Fitting a nanobody to a mixed-charge face of a DUF3253 domain

The target is a DUF3253 domain-containing protein from Methylovirgula sp. 4M-Z18, and the site a binder has to cover on it is chemically mixed. Greasy side chains (I4, A7, M8, A22, L36) lie among acids (D11, D19, E29, D34, E35) and bases (K16, K25, R77). A binder must bury the greasy parts while placing the right charge beside each charged one, often only a few residues apart. Structures and outcomes here are all computed, and however plausible they look, none has been measured.

Target sequence: MDDILIAMCADVGAEKTIDPIAAAKAAGEARGGDELAWRSLLTEVRQTAVGLARQGKLVIYRKGKPADPDDFRGVYRIGLPRSE

The binder is a nanobody, a single antibody domain that makes contact mainly through three loops, CDR1, CDR2 and CDR3. Residues are numbered sequentially along each chain shown.

Starting nanobody: QVQLAESGGGLVQAGGSLRLSCAASGRTSNIIAMGWFRQAPGKERDFVAGILSRSGITYYADSVKGRFTITRDNYKNTLYLQMDSLKPEDTAVYYCKGLVLDWDPEESYDVWGQGTLVTVSS

Modelled complex:
Amino acid sequence: MDDILIAMCADVGAEKTIDPIAAAKAAGEARGGDELAWRSLLTEVRQTAVGLARQGKLVIYRKGKPADPDDFRGVYRIGLPRSE
Amino acid sequence: QVQLAESGGGLVQAGGSLRLSCAASGRTSNIIAMGWFRQAPGKERDFVAGILSRSGITYYADSVKGRFTITRDNYKNTLYLQMDSLKPEDTAVYYCKGLVLDWDPEESYDVWGQGTLVTVSS
């Protein structure tokens, strides 16, 4: 899970983010699942994104701004750390 | 918009080889991943192989590892699936899929081709 989230965020670049559904689809595919397998992976995606954000490798974004990986709720996106 | 068109399907004997192509057109720079799925009659579309657009990291379903190779020519915006050591169980309609990242608001969605039939006879 970690590697694919990092690779996807790197692929879109630091000025863009990905949504958790896109990450779950890619992860489900990497595990050999069908086109609906992503539906069961959303909790794992969130947990993985939080872990990577705690390590400083990715950032949780809400409403276009970095969020505290230990204290956020609702709609979020995942991206690379940005300068400043 | 992104449009995908598959080609290269056909009838092949077991143990044979076939190469599928998927031409992408439109806003192809928005495609962040591509892949192949296949659907046998009465089944869901099953994942076959995928590739990330910039890094080129590939991943495969266990049933095709070592037999199928996914590649992408970013210059031609064309995805390929080289299928070797084909088995009757590989018989399906093969679909090309693109994961497209829209920008503003940033949202992702799937784009599918119309499919190409591969029949592997014993």
């Amino acid at each position: 899970m970690d590697d694919i989230l990092i690779a996807m965020c790197a692929d879109v670049g630091a000025e863009k983010t990905i949504d958790p559904i896109a990450a779950a689809k890619a992860a489900g595919e990497a595990r050999g699942g069908d086109e609906l397998a992503w539906r069961s992976l959303l909790t794992e995606v969130r947990q993985t994104a939080v872990g990577l954000a705690r390590q400083g490798k990715l950032v949780i974004y809400r409403k276009g701004k970095p969020a505290d990986p230990d204290d956020f709720r609702g709609v979020y996106r995942i991206g690379l750390p940005r300068s400043e | 918009q992104v449009q995908l068109a598959e080609s290269g399907g056909g009838l092949v004997q077991a143990g044979g080889s076939l190469r599928l192509s998927c031409a992408a057109s439109g806003r192809t720079s928005n495609i962040i991943a591509m892949g192949w799925f296949r659907q046998a009659p009465g089944k869901e579309r099953d994942f076959v192989a995928g590739i990330l657009s910039r890094s080129g990291i590939t991943y495969y379903a266990d049933s095709v590892k070592g037999r199928f190779t996914i590649t992408r020519d970013n210059y031609k915006n064309t995805l390929y699936l080289q299928m070797d050591s084909l088995k009757p169980e590989d018989t399906a309609v093969y679909y090309c899929k693109g994961l497209v990242l829209d920008w503003d608001p940033e949202e992702s969605y799937d784009v599918w081709g119309q499919g190409t039939l591969v029949t592997v006879s014993s």

In the starting model, the nanobody's framework residue R45 forms a salt bridge with target E35, while F37, F47 and W112 pack around E29, G32 and E35. In CDR2, L52 covers A7 and M8, R54 and S55 hydrogen-bond to D11, and Y59 lies against I4, E29 and A30. In CDR3, K97 pairs with E29, D110 pairs with K25, L99 meets A22, and S108 hydrogen-bonds to D19. Each mutant below was built on the best design so far, called the template.

The first mutant joined A33T in CDR1 to R54K in CDR2. It is predicted to bind far better than the starting design, and both mutations were carried forward. Neither A33 nor T33 had a steady contact with the target. R54 had bonded to D11 through both its backbone and its side chain; K54 kept the backbone bond and the packing but lost the side-chain bond. Nearby, L52 reached I4 and Y59 gained a hydrogen bond to E29, while S53 lost its backbone bond to D11. Lysine keeps the positive charge that suits an acidic neighbor, but that explains no gain over arginine, and the two mutations cannot be separated.

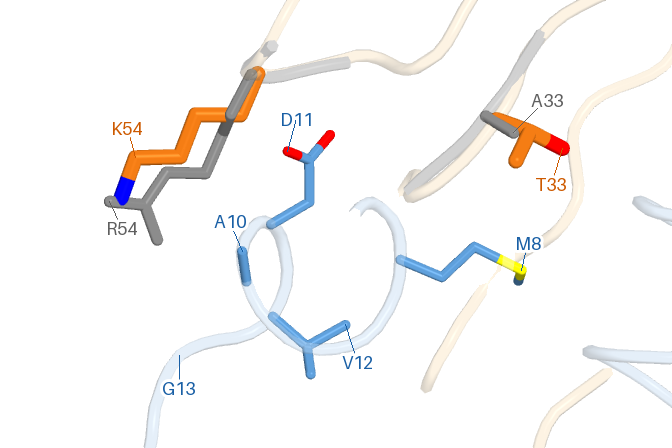
Close-up of A33T and R54K, with the old side chains in gray, the new ones in orange and the target's residues, including M8 and D11, in blue. Dashes in these pictures mark polar contacts in a single prediction; a bond that most other predictions lack is treated as absent in the text.

Next came S53P, a single mutation in CDR2 beside K54. This mutant ranks higher than the template in the predictions, so P53 was kept. Serine had only grazed target residue D11, and proline did the same. No contact was gained or lost, so the interface does not explain the improvement. Proline does hold a backbone more stiffly than serine, but whether that matters here is open.

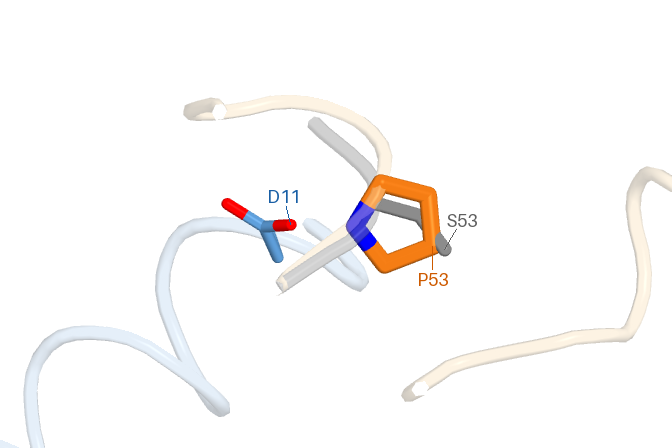
Close-up of S53P in CDR2, near target residue D11.

The following mutant paired P53S, which restores the original serine, with W103Y in CDR3. It is a poorer predicted binder than the template, and neither mutation was kept. S53 again made only slight contact with D11. W103 had no steady partner, whereas Y103 settled against target K16. Elsewhere, the binder's I32 lost its contact with V12. The drop is in line with the gain seen when proline first arrived at 53, but the tyrosine may have contributed, and its new contact with K16 did not rescue the pair.

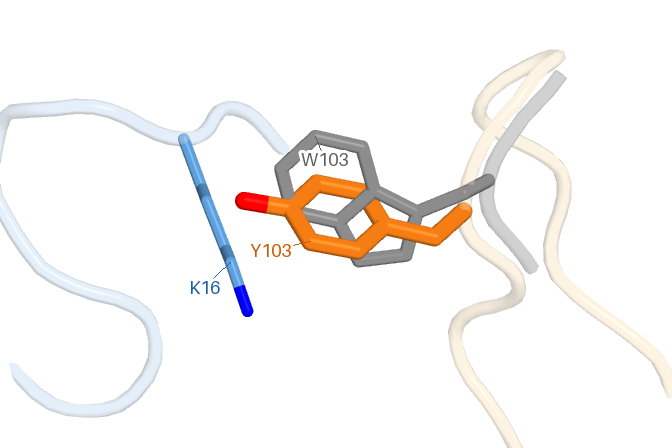
Close-up of W103Y in CDR3, with target residue K16.

I32L in CDR1 was then combined with S108N in CDR3. The pair is predicted to bind far worse, and the template stayed as it was. I32 had rested on target V12; L32 moved to M8 instead. S108 had hydrogen-bonded to D19, and N108 bonded to both D19 and K25. L101 and W103 also gained greasy contacts, with I18 and V12. Against that, framework residue E44 lost its contacts with D34 and L36. Leucine is as greasy as isoleucine but differently branched, so shape may matter at 32, though the larger side chain at 108 could equally be to blame.

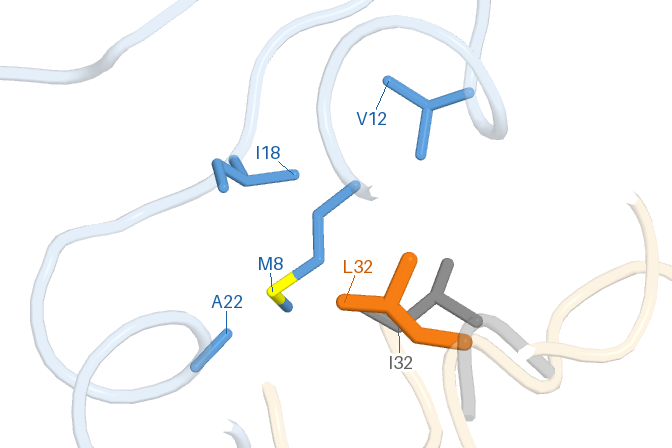
Close-up of I32L in CDR1, with target residues M8, V12, I18 and A22.

P105A tested a CDR3 position on its own. The mutant scores about level with the template, and P105 was retained. The proline had no steady contact with the target, and the alanine only brushed R77. Around it, L101 gained contact with I18 and S108 added a backbone hydrogen bond to D19, while F47 lost G32 and E106 lost R77. A small side chain replacing another at the edge of the interface would be expected to matter little.

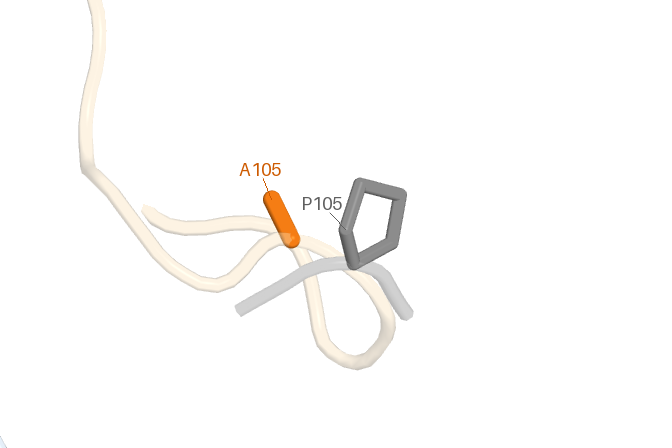
Close-up of P105A in CDR3, where no target residue lies close enough to be drawn.

Another mutant changed T33Q in CDR1 and L52V in CDR2. Its predicted binding is far worse than the template's, and both mutations were dropped. T33 had lightly touched M8, A26 and E29; Q33 formed a hydrogen bond to E29. L52 had covered A7 and M8, and V52 still reached both, plus D11. E44 again lost D34 and L36. On paper the local contacts look no poorer, so they do not account for the size of the loss. Valine fills less space than leucine against a greasy patch, which may be part of it, but glutamine's share is unknown.

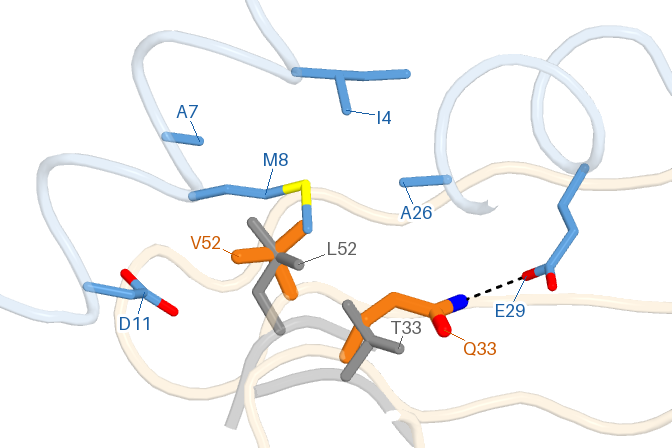
Close-up of T33Q and L52V, with target residues including A7, M8, D11 and E29.

L101N and D104E, both in CDR3, were introduced together. The double mutant is predicted to bind better than the template, and both mutations were carried forward. L101 had made only passing contact with V12, T17, D19 and R77, while N101 hydrogen-bonded to R77. D104 had no steady contact at all. E104 formed a salt bridge with R77, used its side chain to hydrogen-bond to T17, and lay against K16 and T17. S108 also gained a backbone bond to D19. A longer acidic side chain near two bases, K16 and R77, is a plausible reason for the gain, though the asparagine may share the credit.

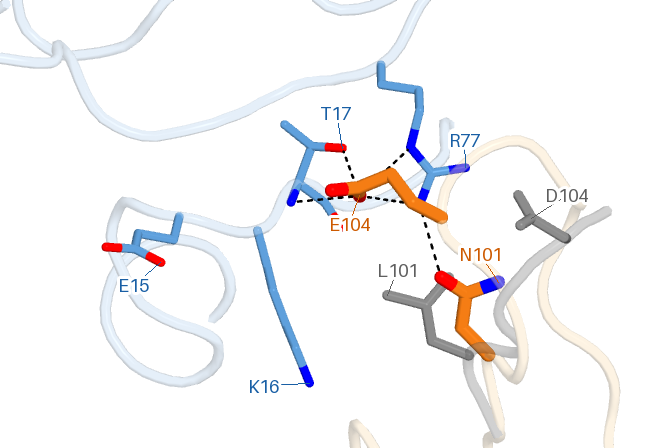
Close-up of L101N and D104E, with the old binder laid onto the new pose and target residues E15, K16, T17 and R77.

Two of those CDR3 positions were involved in the next mutant, N101S plus S108A. It ranks lower than the template in the predictions, so N101 and S108 remained. S101 only skimmed R77, without asparagine's hydrogen bond. A108 kept the backbone bond to D19 but lost the one made by the serine side chain. E104 also lost its contact with K16. Both changes removed a polar interaction with a charged target residue, which fits the decline without showing which mattered more.

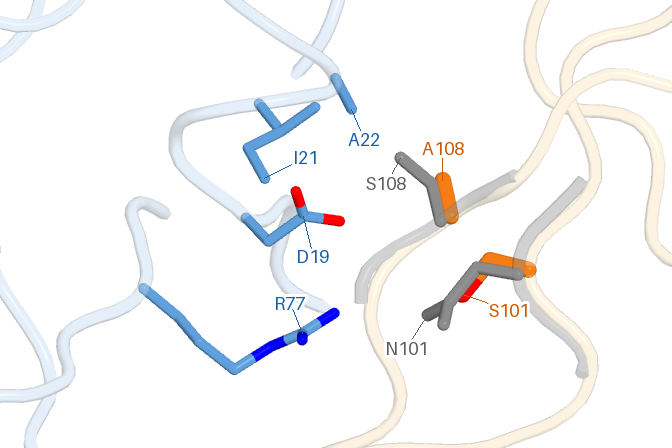
Close-up of N101S and S108A, with target residues D19, I21, A22 and R77.

Y59V in CDR2 was joined to Y109F in CDR3. This mutant is predicted to bind worse than the template, and neither mutation was kept. Y59 had lain against I4, E29 and A30 and hydrogen-bonded to E29; V59 touched only A30. At 109, tyrosine and phenylalanine both made faint contact with K25. The contacts point towards 59, where a broad aromatic side chain with a polar hydroxyl gave way to a small greasy one, but the pair was not split.

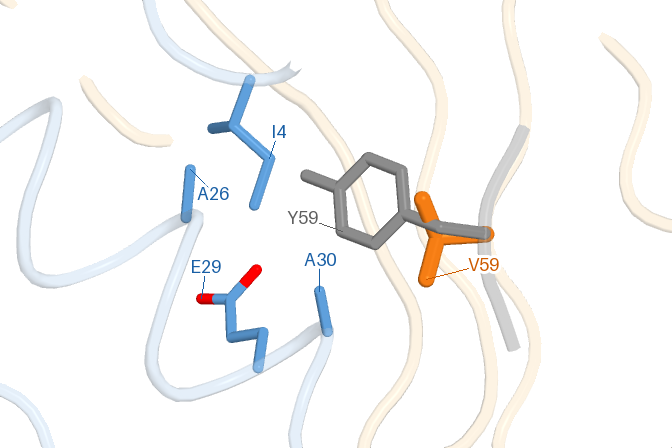
Close-up of Y59V in CDR2, with target residues I4, A26, E29 and A30.

S108R was tried alone. The mutant falls far below the template in predicted binding, and S108 stayed. Serine had held D19 with backbone and side-chain hydrogen bonds. Arginine formed a salt bridge with D19 and spread over I21 and A22, but it also brought its positive charge close to target K25. E106 gained a salt bridge with R77, while E104 lost K16 and R45 lost a backbone bond to E35. The likely problem is a bulky, positive side chain set beside a lysine, despite the attractive partner at D19.

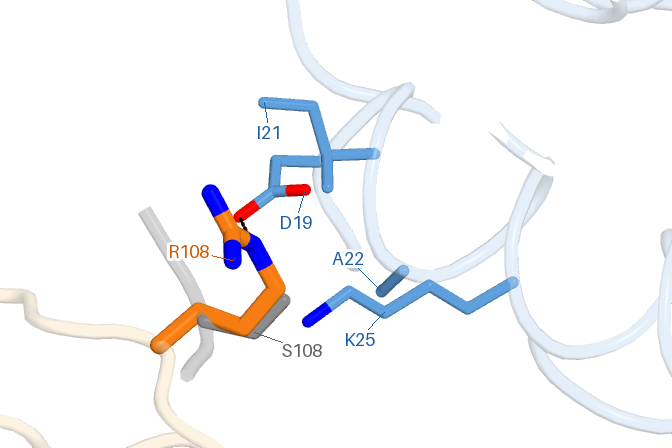
Close-up of S108R in CDR3, with target residues D19, I21, A22 and K25.

L52R, also a single mutation, put a charge in the middle of CDR2. It is predicted to impair binding severely, and L52 was retained. Leucine had covered A7, M8 and D11. Arginine formed a salt bridge with D11 but gave up A7 and M8, and the neighboring K54 and S55 lost their hydrogen bonds to D11. A charged side chain is a poor replacement for a greasy one over alanine and methionine, and one salt bridge apparently did not make up for it.

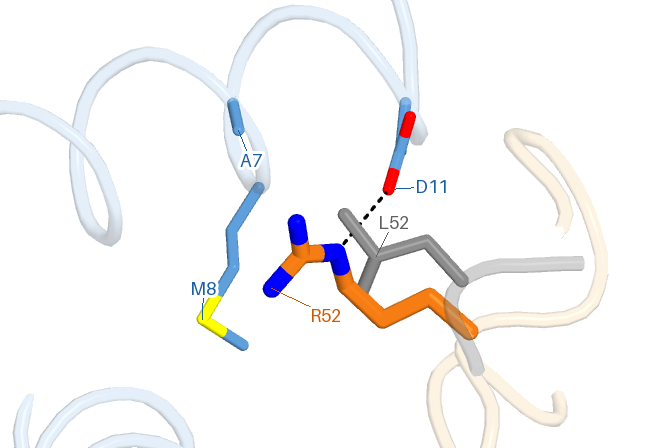
Close-up of L52R in CDR2, with target residues A7, M8 and D11.

I57V in CDR2 and D110G in CDR3 came next. The mutant is a far poorer predicted binder, and neither mutation was adopted. I57 and V57 each made only slight contact with A7. D110 had formed a salt bridge with K25, and G110, which has no side chain, had no steady contact. F37 also lost E35, and E44 lost D34. Losing the acid opposite K25 is the clearest explanation, although I57V was not tested separately.

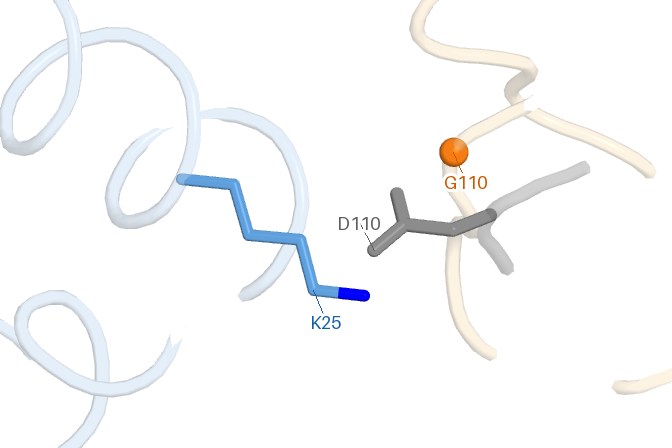
Close-up of D110G in CDR3, with target residue K25.

D110 was changed again in S108G plus D110L. The pair is predicted to bind far worse than the template, which was left unchanged. S108 had bonded to D19, and D110 had paired with K25. For this mutant the modelled pose was too uncertain to read contacts from, so what G108 and L110 do is unknown. Neither side chain can replace the polar interactions that were there, which is consistent with the loss.

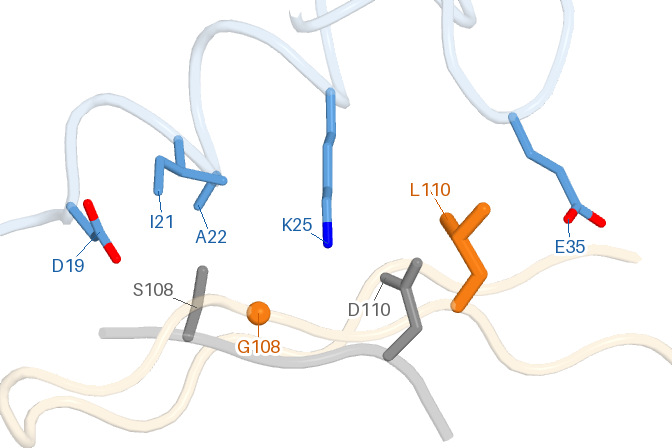
Close-up of S108G and D110L, with target residues including D19, K25 and E35.

E104R and S108H then altered two CDR3 positions at once. The mutant ranks far lower than the template in the predictions, and both original residues stayed. E104 had paired with R77 and bonded to T17; R104 merely grazed R77. H108 lay against D19 and I21 without serine's hydrogen bonds. N101 gained a bond to the backbone of T17, but E44 lost D34 and L36. Placing a positive charge where K16 and R77 favor an acid probably hurt, with an unknown contribution from histidine.

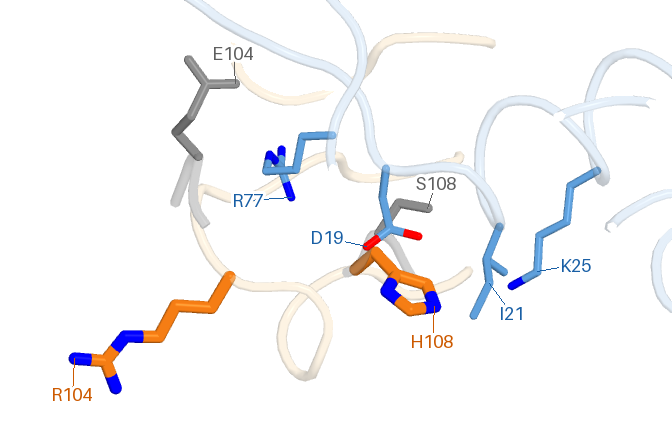
Close-up of E104R and S108H, with the old binder laid onto the new pose and target residues D19, I21, K25 and R77.

L99R and N101V, again in CDR3, were paired. Predicted binding is far worse than the template's, and neither mutation was carried forward. L99 had rested on A22, whereas R99 sat near K25, like charge facing like. N101 had hydrogen-bonded to R77, and V101 only skimmed D19. W103 gained K16 and E106 gained a salt bridge with R77. Repulsion at 99 and lost polarity at 101 both fit the result, and they cannot be ranked.

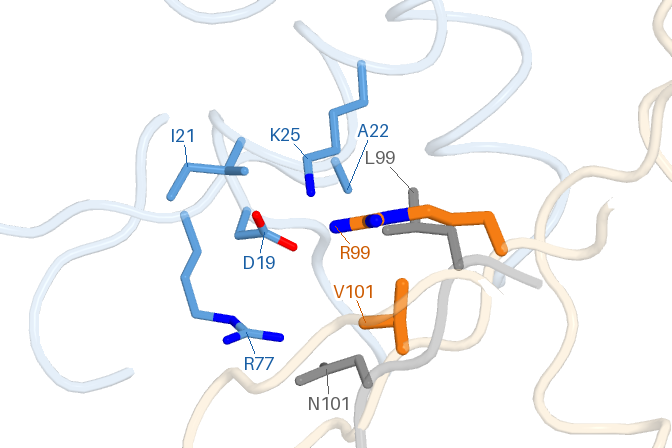
Close-up of L99R and N101V, with target residues including D19, A22, K25 and R77.

The last mutant carried I32V alone, in CDR1. It is predicted to bind far worse than the template, so I32 stayed. Isoleucine had touched M8, D11, V12, I18 and A22 lightly, and valine settled on M8 and I18. N101 gained contacts with T17 and I18, while E44 lost L36 and R45 lost a backbone bond to E35. Valine is slightly smaller, but the contacts do not explain so large a drop.

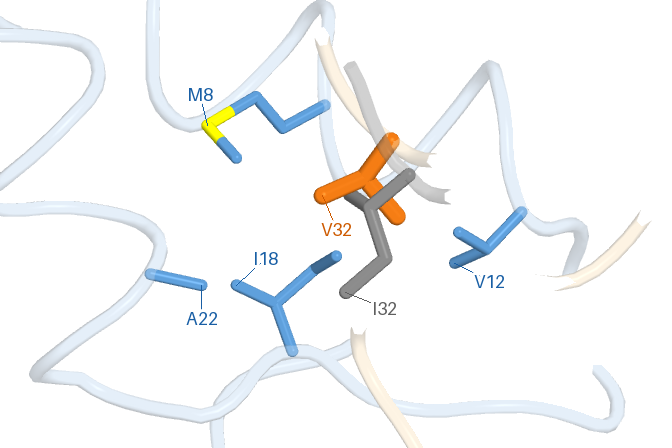
Close-up of I32V in CDR1, with target residues M8, V12, I18 and A22.

The best design overall is therefore the template that carries A33T, S53P, R54K, L101N and D104E, predicted to bind far better than the starting nanobody.

Final nanobody: QVQLAESGGGLVQAGGSLRLSCAASGRTSNIITMGWFRQAPGKERDFVAGILPKSGITYYADSVKGRFTITRDNYKNTLYLQMDSLKPEDTAVYYCKGLVNDWEPEESYDVWGQGTLVTVSS

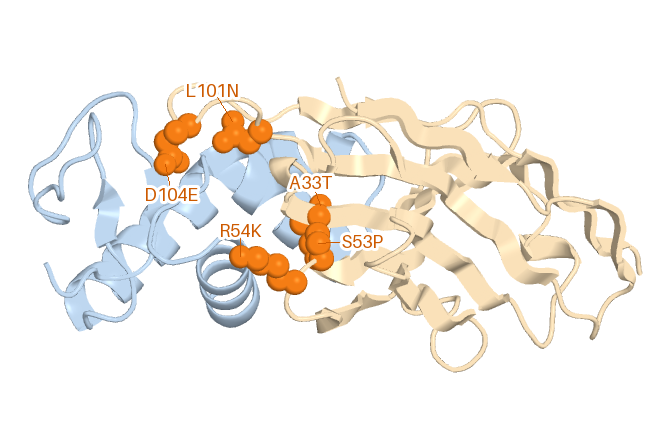
The whole final complex, with the target in pale blue, the binder in pale orange and the side chains that differ from the start as orange spheres.

What the predictions favor for this target is a greasy center ringed by matched charges. Position 52 wants leucine over A7 and M8: arginine alone was far worse, and valine fared badly in a pair. Position 32 wants isoleucine, since valine alone was costly and leucine did poorly alongside another change. Tyrosine at 59 and leucine at 99 also look worth keeping, though each was tested only in company. An acid belongs at 110, facing K25, and glutamate at 104, near K16 and R77, with asparagine at 101 supporting it. Position 108 favors serine, small and polar, beside D19; arginine failed there alone, and every other replacement failed in a pair. Proline at 53 helped alone, while T33 and K54 helped together. R45 with E35 and K97 with E29 are well-matched pairs that were never tested. The main things to avoid are positive charge near K25, K16 or R77, and charge over the greasy patch, even when a salt bridge seems to be on offer.